Client: What chemical problem does this site pose for a nanobody?

Consultant: The target, a muconolactone delta-isomerase from Bacteroidota, offers a patch where greasy side chains mingle with polar groups across helix, strand and loop. A binder has to cover the former without stranding the latter away from water. Nothing here is measured: every structure and every effect on binding is a model's prediction.

Client: Here are the sequences, each numbered straight through, with no antibody numbering scheme.

Target: MKIKHLQFSILFVILLFSNTIFSQSNSNKMEQSGTPKAENRIQAILTLDMENIPSNFQEIIKHEQEVVAKWKAEGILESLFLRQTKNGAVLIFKGVDEEKVKELMVTLPLYKLKKSVEYFSLIKQF

Starting nanobody: QVQLQESGGGLVQAGGSLRLSCAASGNVSSINIMGWYRQAPGKEREFVAAIIGGVMRAYADSVKGRFTISRDNAKNTVYLQMNSLKPEDTAVYYCASNNGEYWGQGTQVTVSS

In silico complex, binder last:
Amino acid sequence: MKIKHLQFSILFVILLFSNTIFSQSNSNKMEQSGTPKAENRIQAILTLDMENIPSNFQEIIKHEQEVVAKWKAEGILESLFLRQTKNGAVLIFKGVDEEKVKELMVTLPLYKLKKSVEYFSLIKQF
Amino acid sequence: QVQLQESGGGLVQAGGSLRLSCAASGNVSSINIMGWYRQAPGKEREFVAAIIGGVMRAYADSVKGRFTISRDNAKNTVYLQMNSLKPEDTAVYYCASNNGEYWGQGTQVTVSS
Repeated sequence: MKIKHLQFSILFVILLFSNTIFSQSNSNKMEQSGTPKAENRIQAILTLDMENIPSNFQEIIKHEQEVVAKWKAEGILESLFLRQTKNGAVLIFKGVDEEKVKELMVTLPLYKLKKSVEYFSLIKQF
Repeated sequence: QVQLQESGGGLVQAGGSLRLSCAASGNVSSINIMGWYRQAPGKEREFVAAIIGGVMRAYADSVKGRFTISRDNAKNTVYLQMNSLKPEDTAVYYCASNNGEYWGQGTQVTVSS
């Protein structure tokens, strides 16, 4: 009983100090809608239909590069991979939830060539 | 600063083939997109083909099934294999990088009927 009480009291004091700083930090992060935990990722797998290329394809690609560069600079796009066997890309987002990622993806200029897009919620292990 | 040099143009009979090359030099690590454009006399420059990230390929409708774009990463060179050539393919062909940031001087392709 004394050992359990002492361990509880030490843990409670640690939790009080950590809870004050942790609660404010967690409350700020958790109360900000759409701000997921640091380990969370959203993967978007985009497949493009490249059969009917619009005449302004050069401008579309320029705007695509600008959007991707903005997301990198904001820290919300962690990785972009071009697919080797299908037309498209795999995008890994950080710090945004799946609903926000869906909103972001429709702003890509190449999204109008979308054949399909798949979303996966992931937890980064390392 | 990127320099692009086209080669492989020439005169060919209709139904024949040519292979264009575009060698890139300079800051080649900055190149994400390589492409081919063409301009016939009295016409606007038009898109022909592009290779994006070395893997994703796009073609104008007028050349699909006849032209193939490819890239040799070790040589920083992009190729345009042109098969089943038609007189309407006659143009100056330009290599371009990064969506037209850099252009080559052009190579003439003439297809006789």

The first round is Arg57→Lys, in the binder's CDR2. What does the arginine touch?

Consultant: The starting design has no reliable placement on the target, so none of its contacts can be assigned. The predicted effect is neutral, and the start remains the current lead. Lysine keeps the positive charge and only grazes the target's Met50 and Asn87.

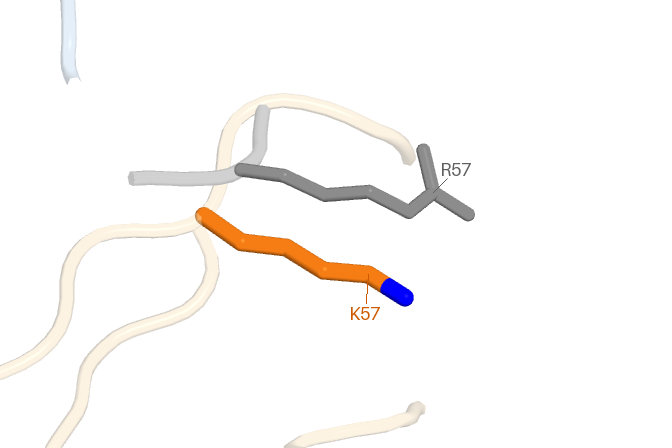
Binder mutation Arg57→Lys, with the old side chain gray and the new one orange; target residues, blue in these close-ups, are too distant to appear here. The close-ups each come from a single predicted structure, whose polar contacts are dashed; the text goes by what most predictions agree on, which may be fewer bonds.

Client: What about Met56→Ile + Tyr59→Phe, both in CDR2?

Consultant: Neither original residue has a known partner. The pair makes a poorer predicted binder. Its placement is still uncertain, so I cannot separate the added branching from the lost hydroxyl.

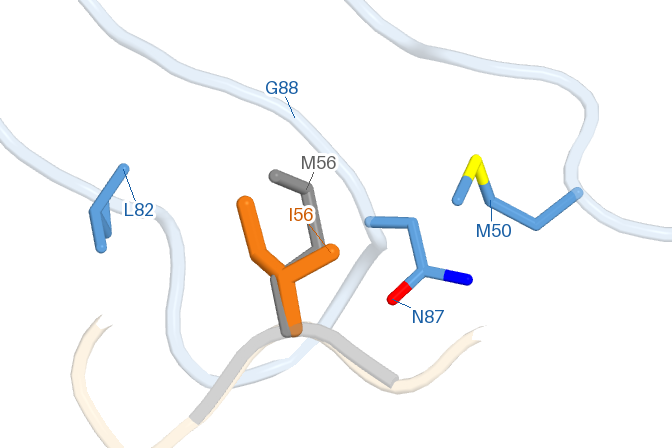
Binder mutation Met56→Ile, with the old binder laid onto the new pose, beside target Met50, Leu82, Asn87 and Gly88.

Client: And Ala58→Ser, in the same loop?

Consultant: The alanine's contacts are likewise undefined. The predicted effect is negative. Serine adds a hydroxyl, but without a settled pose no contact explains the decline.

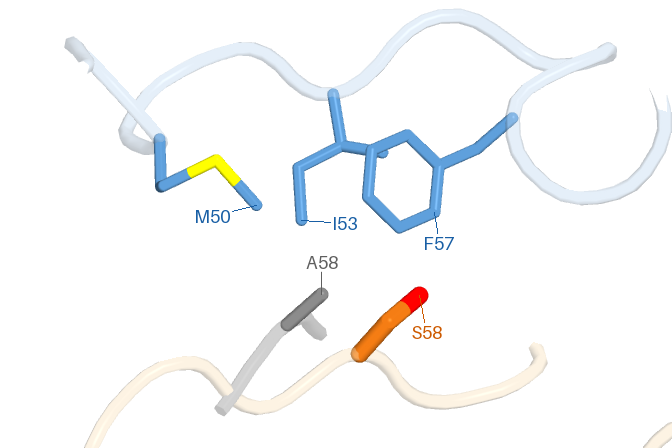
Binder mutation Ala58→Ser with target Met50, Ile53 and Phe57.

Client: How does CDR1 take Asn32→Asp + Ile33→Val?

Consultant: From two residues with no established contacts, the design comes out about level. Binder Asp32 finds no consistent partner, while Val33 just brushes the target's Ile61 and Gln65. The pair is not kept.

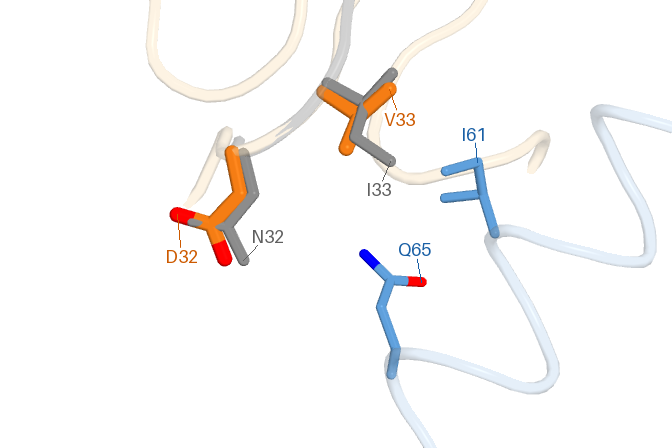
Binder mutations Asn32→Asp + Ile33→Val with target Ile61 and Gln65.

Client: Then Asn99→Leu, in CDR3?

Consultant: The asparagine cannot yet be placed against the target. This is a poorer predicted binder, with no dependable pose. Losing a side chain that can hydrogen-bond may be the cost.

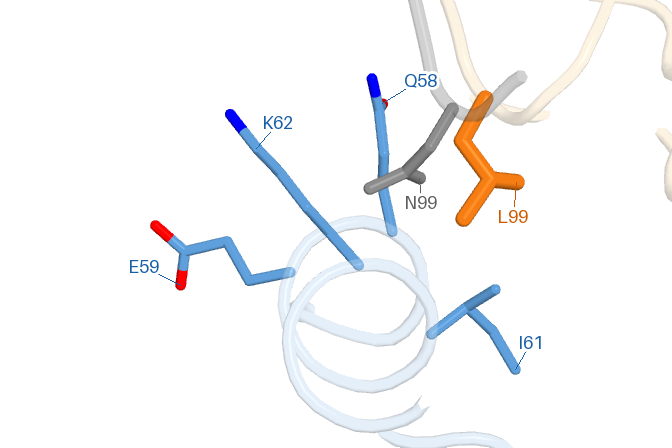
Binder mutation Asn99→Leu with target Gln58, Glu59, Ile61 and Lys62.

Client: What happens with Arg57→Gly?

Consultant: It removes a side chain whose partners are unknown, and the predicted effect is negative. The pose stays unresolved. Glycine may loosen CDR2, which lysine would not.

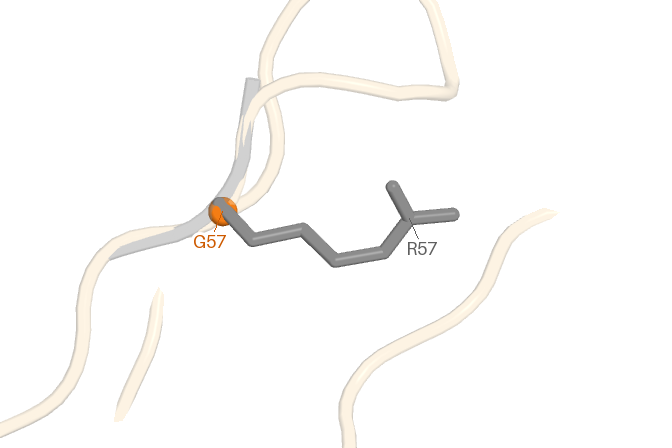
Binder mutation Arg57→Gly, with the old binder laid onto the new pose and no target residue near enough to draw.

Client: And Gly53→Met, also in CDR2?

Consultant: This glycine has no side chain and no assignable contact. The prediction is essentially unchanged, and the flexible methionine leaves the binder's position in doubt.

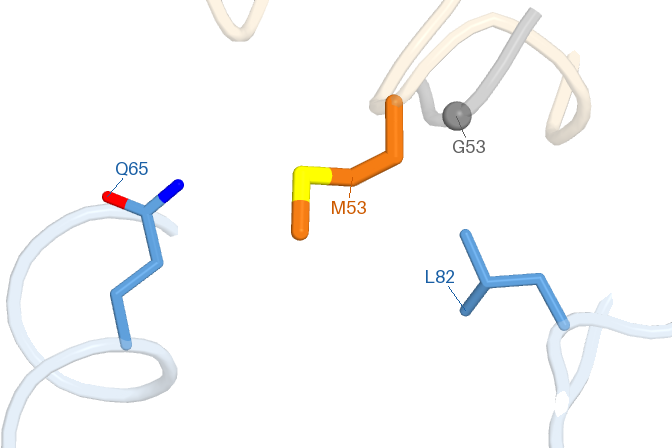
Binder mutation Gly53→Met with target Gln65 and Leu82.

Client: What of Gly53→His + Tyr59→Phe?

Consultant: Both original residues still lack defined partners. The result is a poorer predicted binder, again without a trustworthy pose. Phenylalanine at binder position 59 features in two setbacks now, but never alone, so blame stays open.

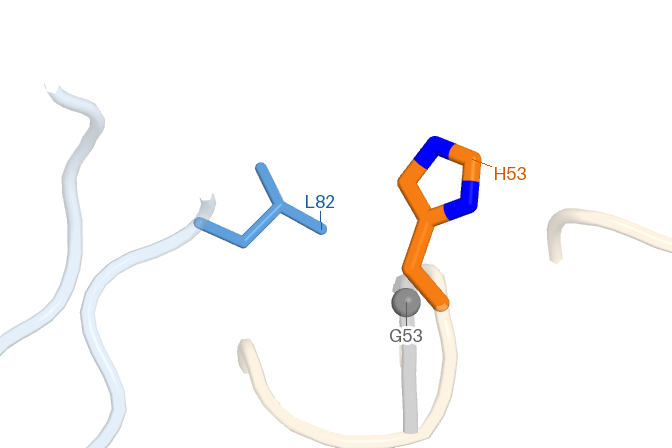
Binder mutation Gly53→His with target Leu82.

Client: How about Asn99→Asp?

Consultant: The asparagine's role remains undefined, and the predicted effect is negative. No firm contacts emerge. Aspartate keeps the shape but, like leucine, cannot donate a side-chain hydrogen bond, which may be their shared weakness.

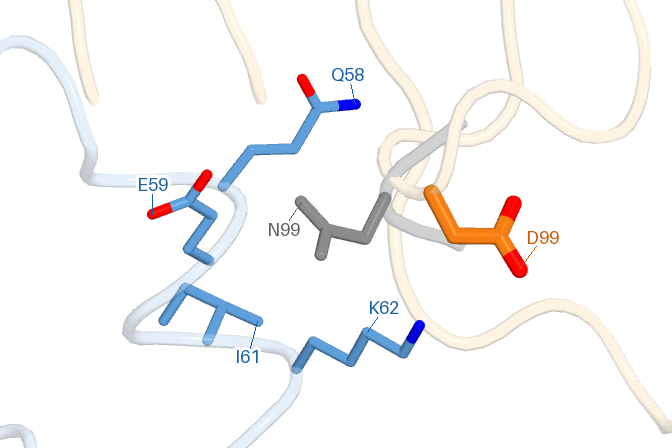
Binder mutation Asn99→Asp with target Gln58, Glu59, Ile61 and Lys62.

Client: And Gly53→Leu?

Consultant: Starting from that same unplaced glycine, the modelled interface improves, and this becomes the current lead. The binder now has a defined pose, with its Leu53 resting against the target's Leu82. A compact, branched hydrocarbon probably seats on this greasy spot more firmly than methionine does.

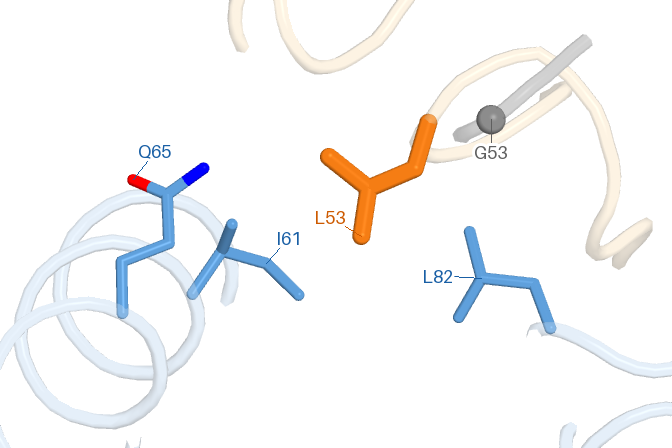
Binder mutation Gly53→Leu with target Ile61, Gln65 and Leu82.

Client: On that lead, what does Asn32→Ile + Leu53→Arg do?

Consultant: Binder Asn32 lies against target Ile61, and binder Leu53 against target Leu82. The modelled interface deteriorates sharply, and the pose is lost. A charge on a hydrophobic spot is a plausible cause, though the CDR1 mutation could contribute.

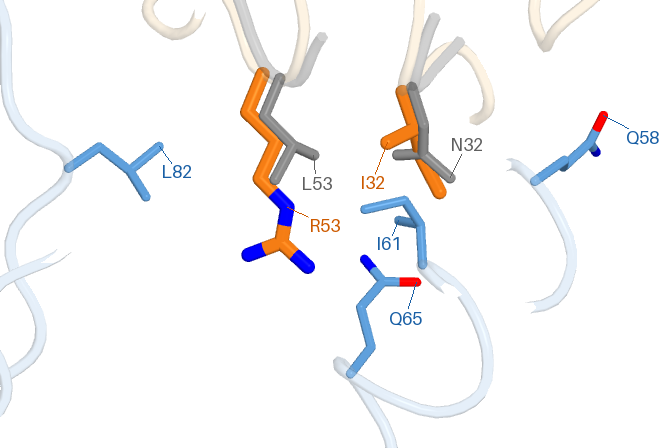
Binder mutations Asn32→Ile + Leu53→Arg with target Gln58, Ile61, Gln65 and Leu82.

Client: What about Arg57→Phe?

Consultant: The arginine hydrogen-bonds through its backbone to the target's Asn87. The predicted effect is strongly negative, with no reliable placement left. Phenylalanine has the same backbone groups, so that bond alone doesn't explain it; the position may prefer a long, water-friendly side chain.

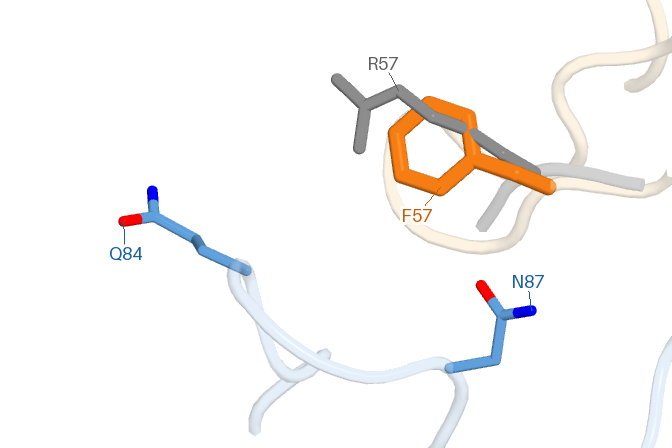
Binder mutation Arg57→Phe, with the variant laid onto the earlier design's pose, beside target Gln84 and Asn87.

Client: And Ala58→Leu?

Consultant: The alanine nestles against the target's Met50 and Ile53. The variant is a much poorer predicted binder and no longer docks convincingly. Its neighbors are greasy, but there is probably too little room for leucine.

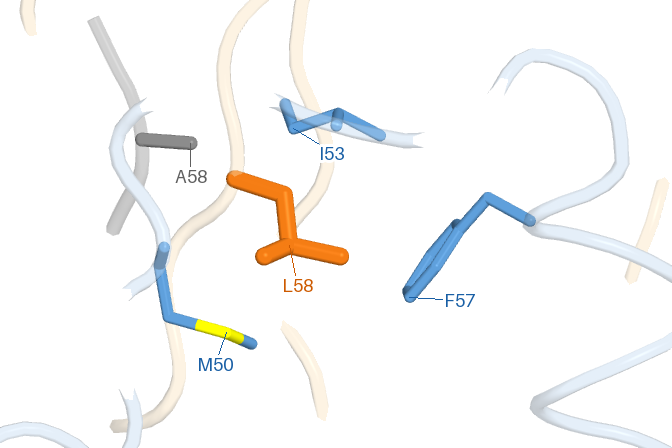
Binder mutation Ala58→Leu with target Met50, Ile53 and Phe57.

Client: How does Ile33→Tyr fare?

Consultant: The isoleucine leans on the target's Phe57 and Gln58. The modelled interface deteriorates and the pose becomes uncertain. Tyrosine's rigid ring may be too bulky against that helix.

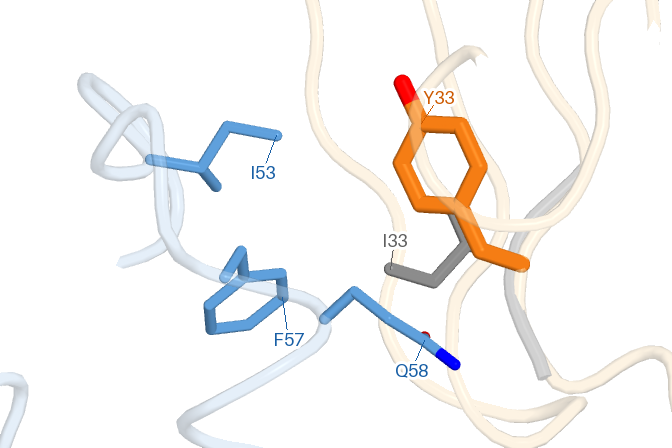
Binder mutation Ile33→Tyr, with the variant laid onto the earlier design's pose, beside target Ile53, Phe57 and Gln58.

Client: Ala58→Ser comes up again, now alongside binder Leu53. What happens?

Consultant: The alanine starts against target Met50 and Ile53. This time the predicted effect is positive, and serine joins the current lead. It stays in contact with target Met50 and hydrogen-bonds to that residue's backbone, while binder Asn32 gains a hydrogen bond to target Gln58. Given the earlier decline, the hydroxyl probably pays only once the loop is seated beside a partner.

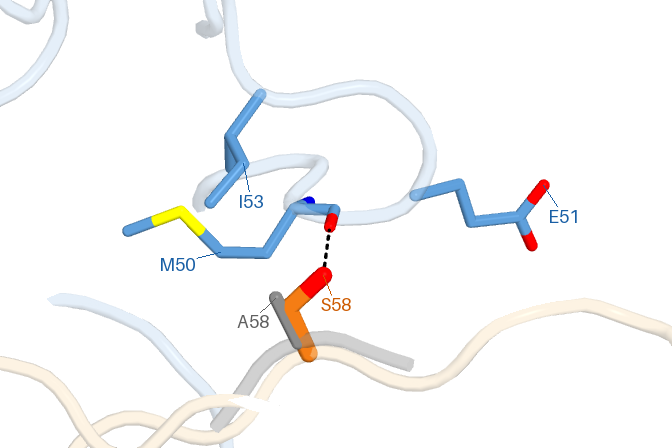
Binder mutation Ala58→Ser with target Met50, Glu51 and Ile53.

Client: What about Tyr59→Leu + Asn99→Gln?

Consultant: The tyrosine only skims target Glu51, and the asparagine hydrogen-bonds to the backbone of target Pro54 and Ser55. The modelled interface improves greatly, so both mutations enter the current lead. Binder Leu59 has no lasting contact, while Gln99 bonds to the backbone of target Ile53 and Pro54.

The surroundings shift too. Binder Ile52 moves from target Ile61 to target Ile53, binder Leu53 meets target Ile61, and binder Asn98 hydrogen-bonds to target Gln58. Binder Asn32 leaves target Ile61, and binder Ile33 leaves target Gln58. Glutamine's longer reach may allow this reseating, but neither mutation is tested alone.

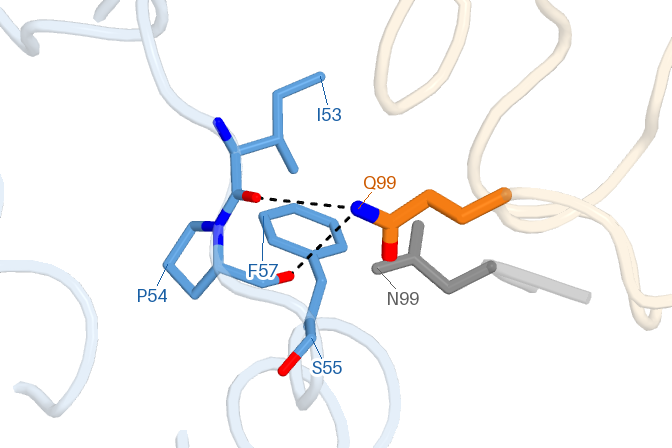
Binder mutation Asn99→Gln with target Ile53, Pro54, Ser55 and Phe57.

Client: And Ser58→Gly?

Consultant: In the current lead, the serine bonds to the backbone of target Met50 and sits snugly against target Met50 and Ile53. The predicted effect is heavily negative. Glycine hardly reaches either, and the new contacts of binder Ile52, Leu53 and Asn98 vanish. Binder Asn32 and Ile33 regain their earlier packing, and Asn32 bonds to target Gln65, without making up the loss. The serine seems to hold the whole arrangement in register.

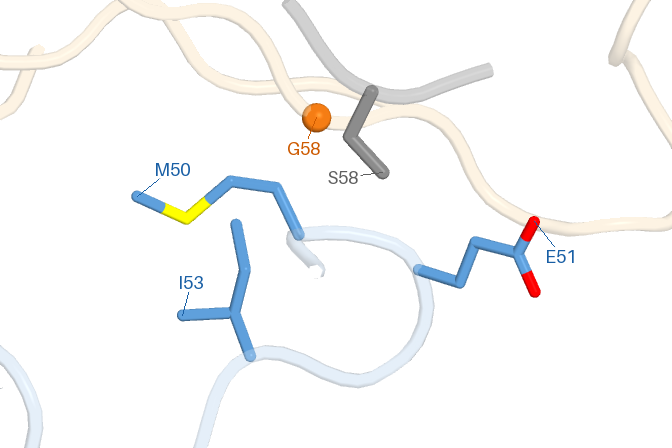
Binder mutation Ser58→Gly with target Met50, Glu51 and Ile53.

Client: What does Ile33→Asn + Arg57→Thr do?

Consultant: Binder Ile33 presses on target Phe57, and binder Arg57 makes its backbone bond to target Asn87. This is a far poorer predicted binder. Threonine keeps that bond and binder Asn32 returns to target Ile61, but binder Asn33 makes only faint contact with target Phe57 and Gln58. Lost hydrophobic cover is a likely cause, although losing the arginine may also matter.

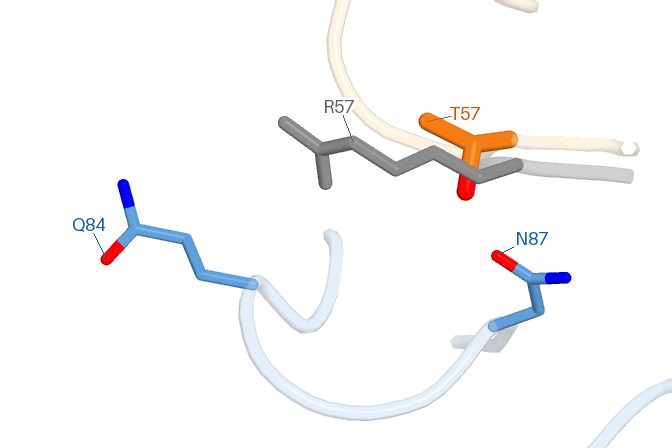
Binder mutation Arg57→Thr with target Gln84 and Asn87.

Client: Which design comes out best overall?

Consultant: The one carrying Gly53→Leu + Ala58→Ser + Tyr59→Leu + Asn99→Gln. It is a far better predicted binder than the start, with a confidently modelled interface.

Its sequence: QVQLQESGGGLVQAGGSLRLSCAASGNVSSINIMGWYRQAPGKEREFVAAIILGVMRSLADSVKGRFTISRDNAKNTVYLQMNSLKPEDTAVYYCASNQGEYWGQGTQVTVSS

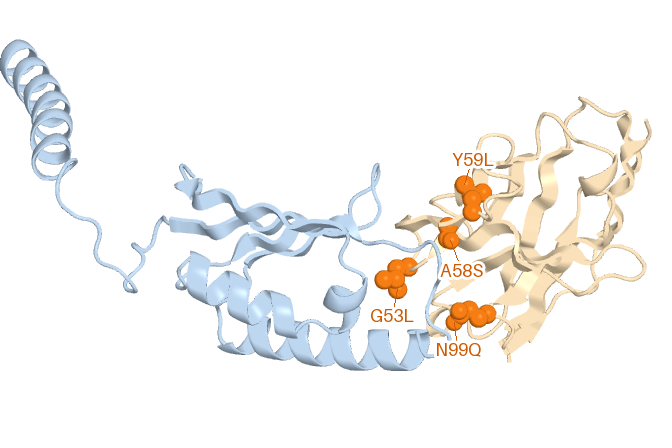
The whole final complex, with the target pale blue, the binder pale orange and side chains that differ from the start as orange spheres.

Client: So what does this target want from a binder?

Consultant: The predictions favor moderately sized hydrophobic side chains, mostly from CDR2. Binder Ile33 and Ile52 cover target Phe57, with Ile52 also on target Ile53. Binder Leu53 covers target Ile61, Val55 covers target Leu82, and Met56 lies against target Met50 and Asn87.

Around these, they favor neutral hydrogen-bonding groups: a small serine at binder position 58 for the target's Met50 backbone, glutamine at 99 for the target's Ile53 and Pro54 backbone, and asparagines at 32 and 98 for target Gln58. Binder position 57 bonds to target Asn87 through its backbone, yet fares best as arginine or lysine. In the framework, binder Lys64 forms a salt bridge with target Glu51, while binder Asp61 puts a like charge nearby; neither is tested.

The predictions argue against leucine or glycine at binder position 58, tyrosine at 33, phenylalanine or glycine at 57 and, on the starting design at least, leucine or aspartate at 99. Arginine at 53 and asparagine at 33 also look unfavorable, though each appears only in a pair.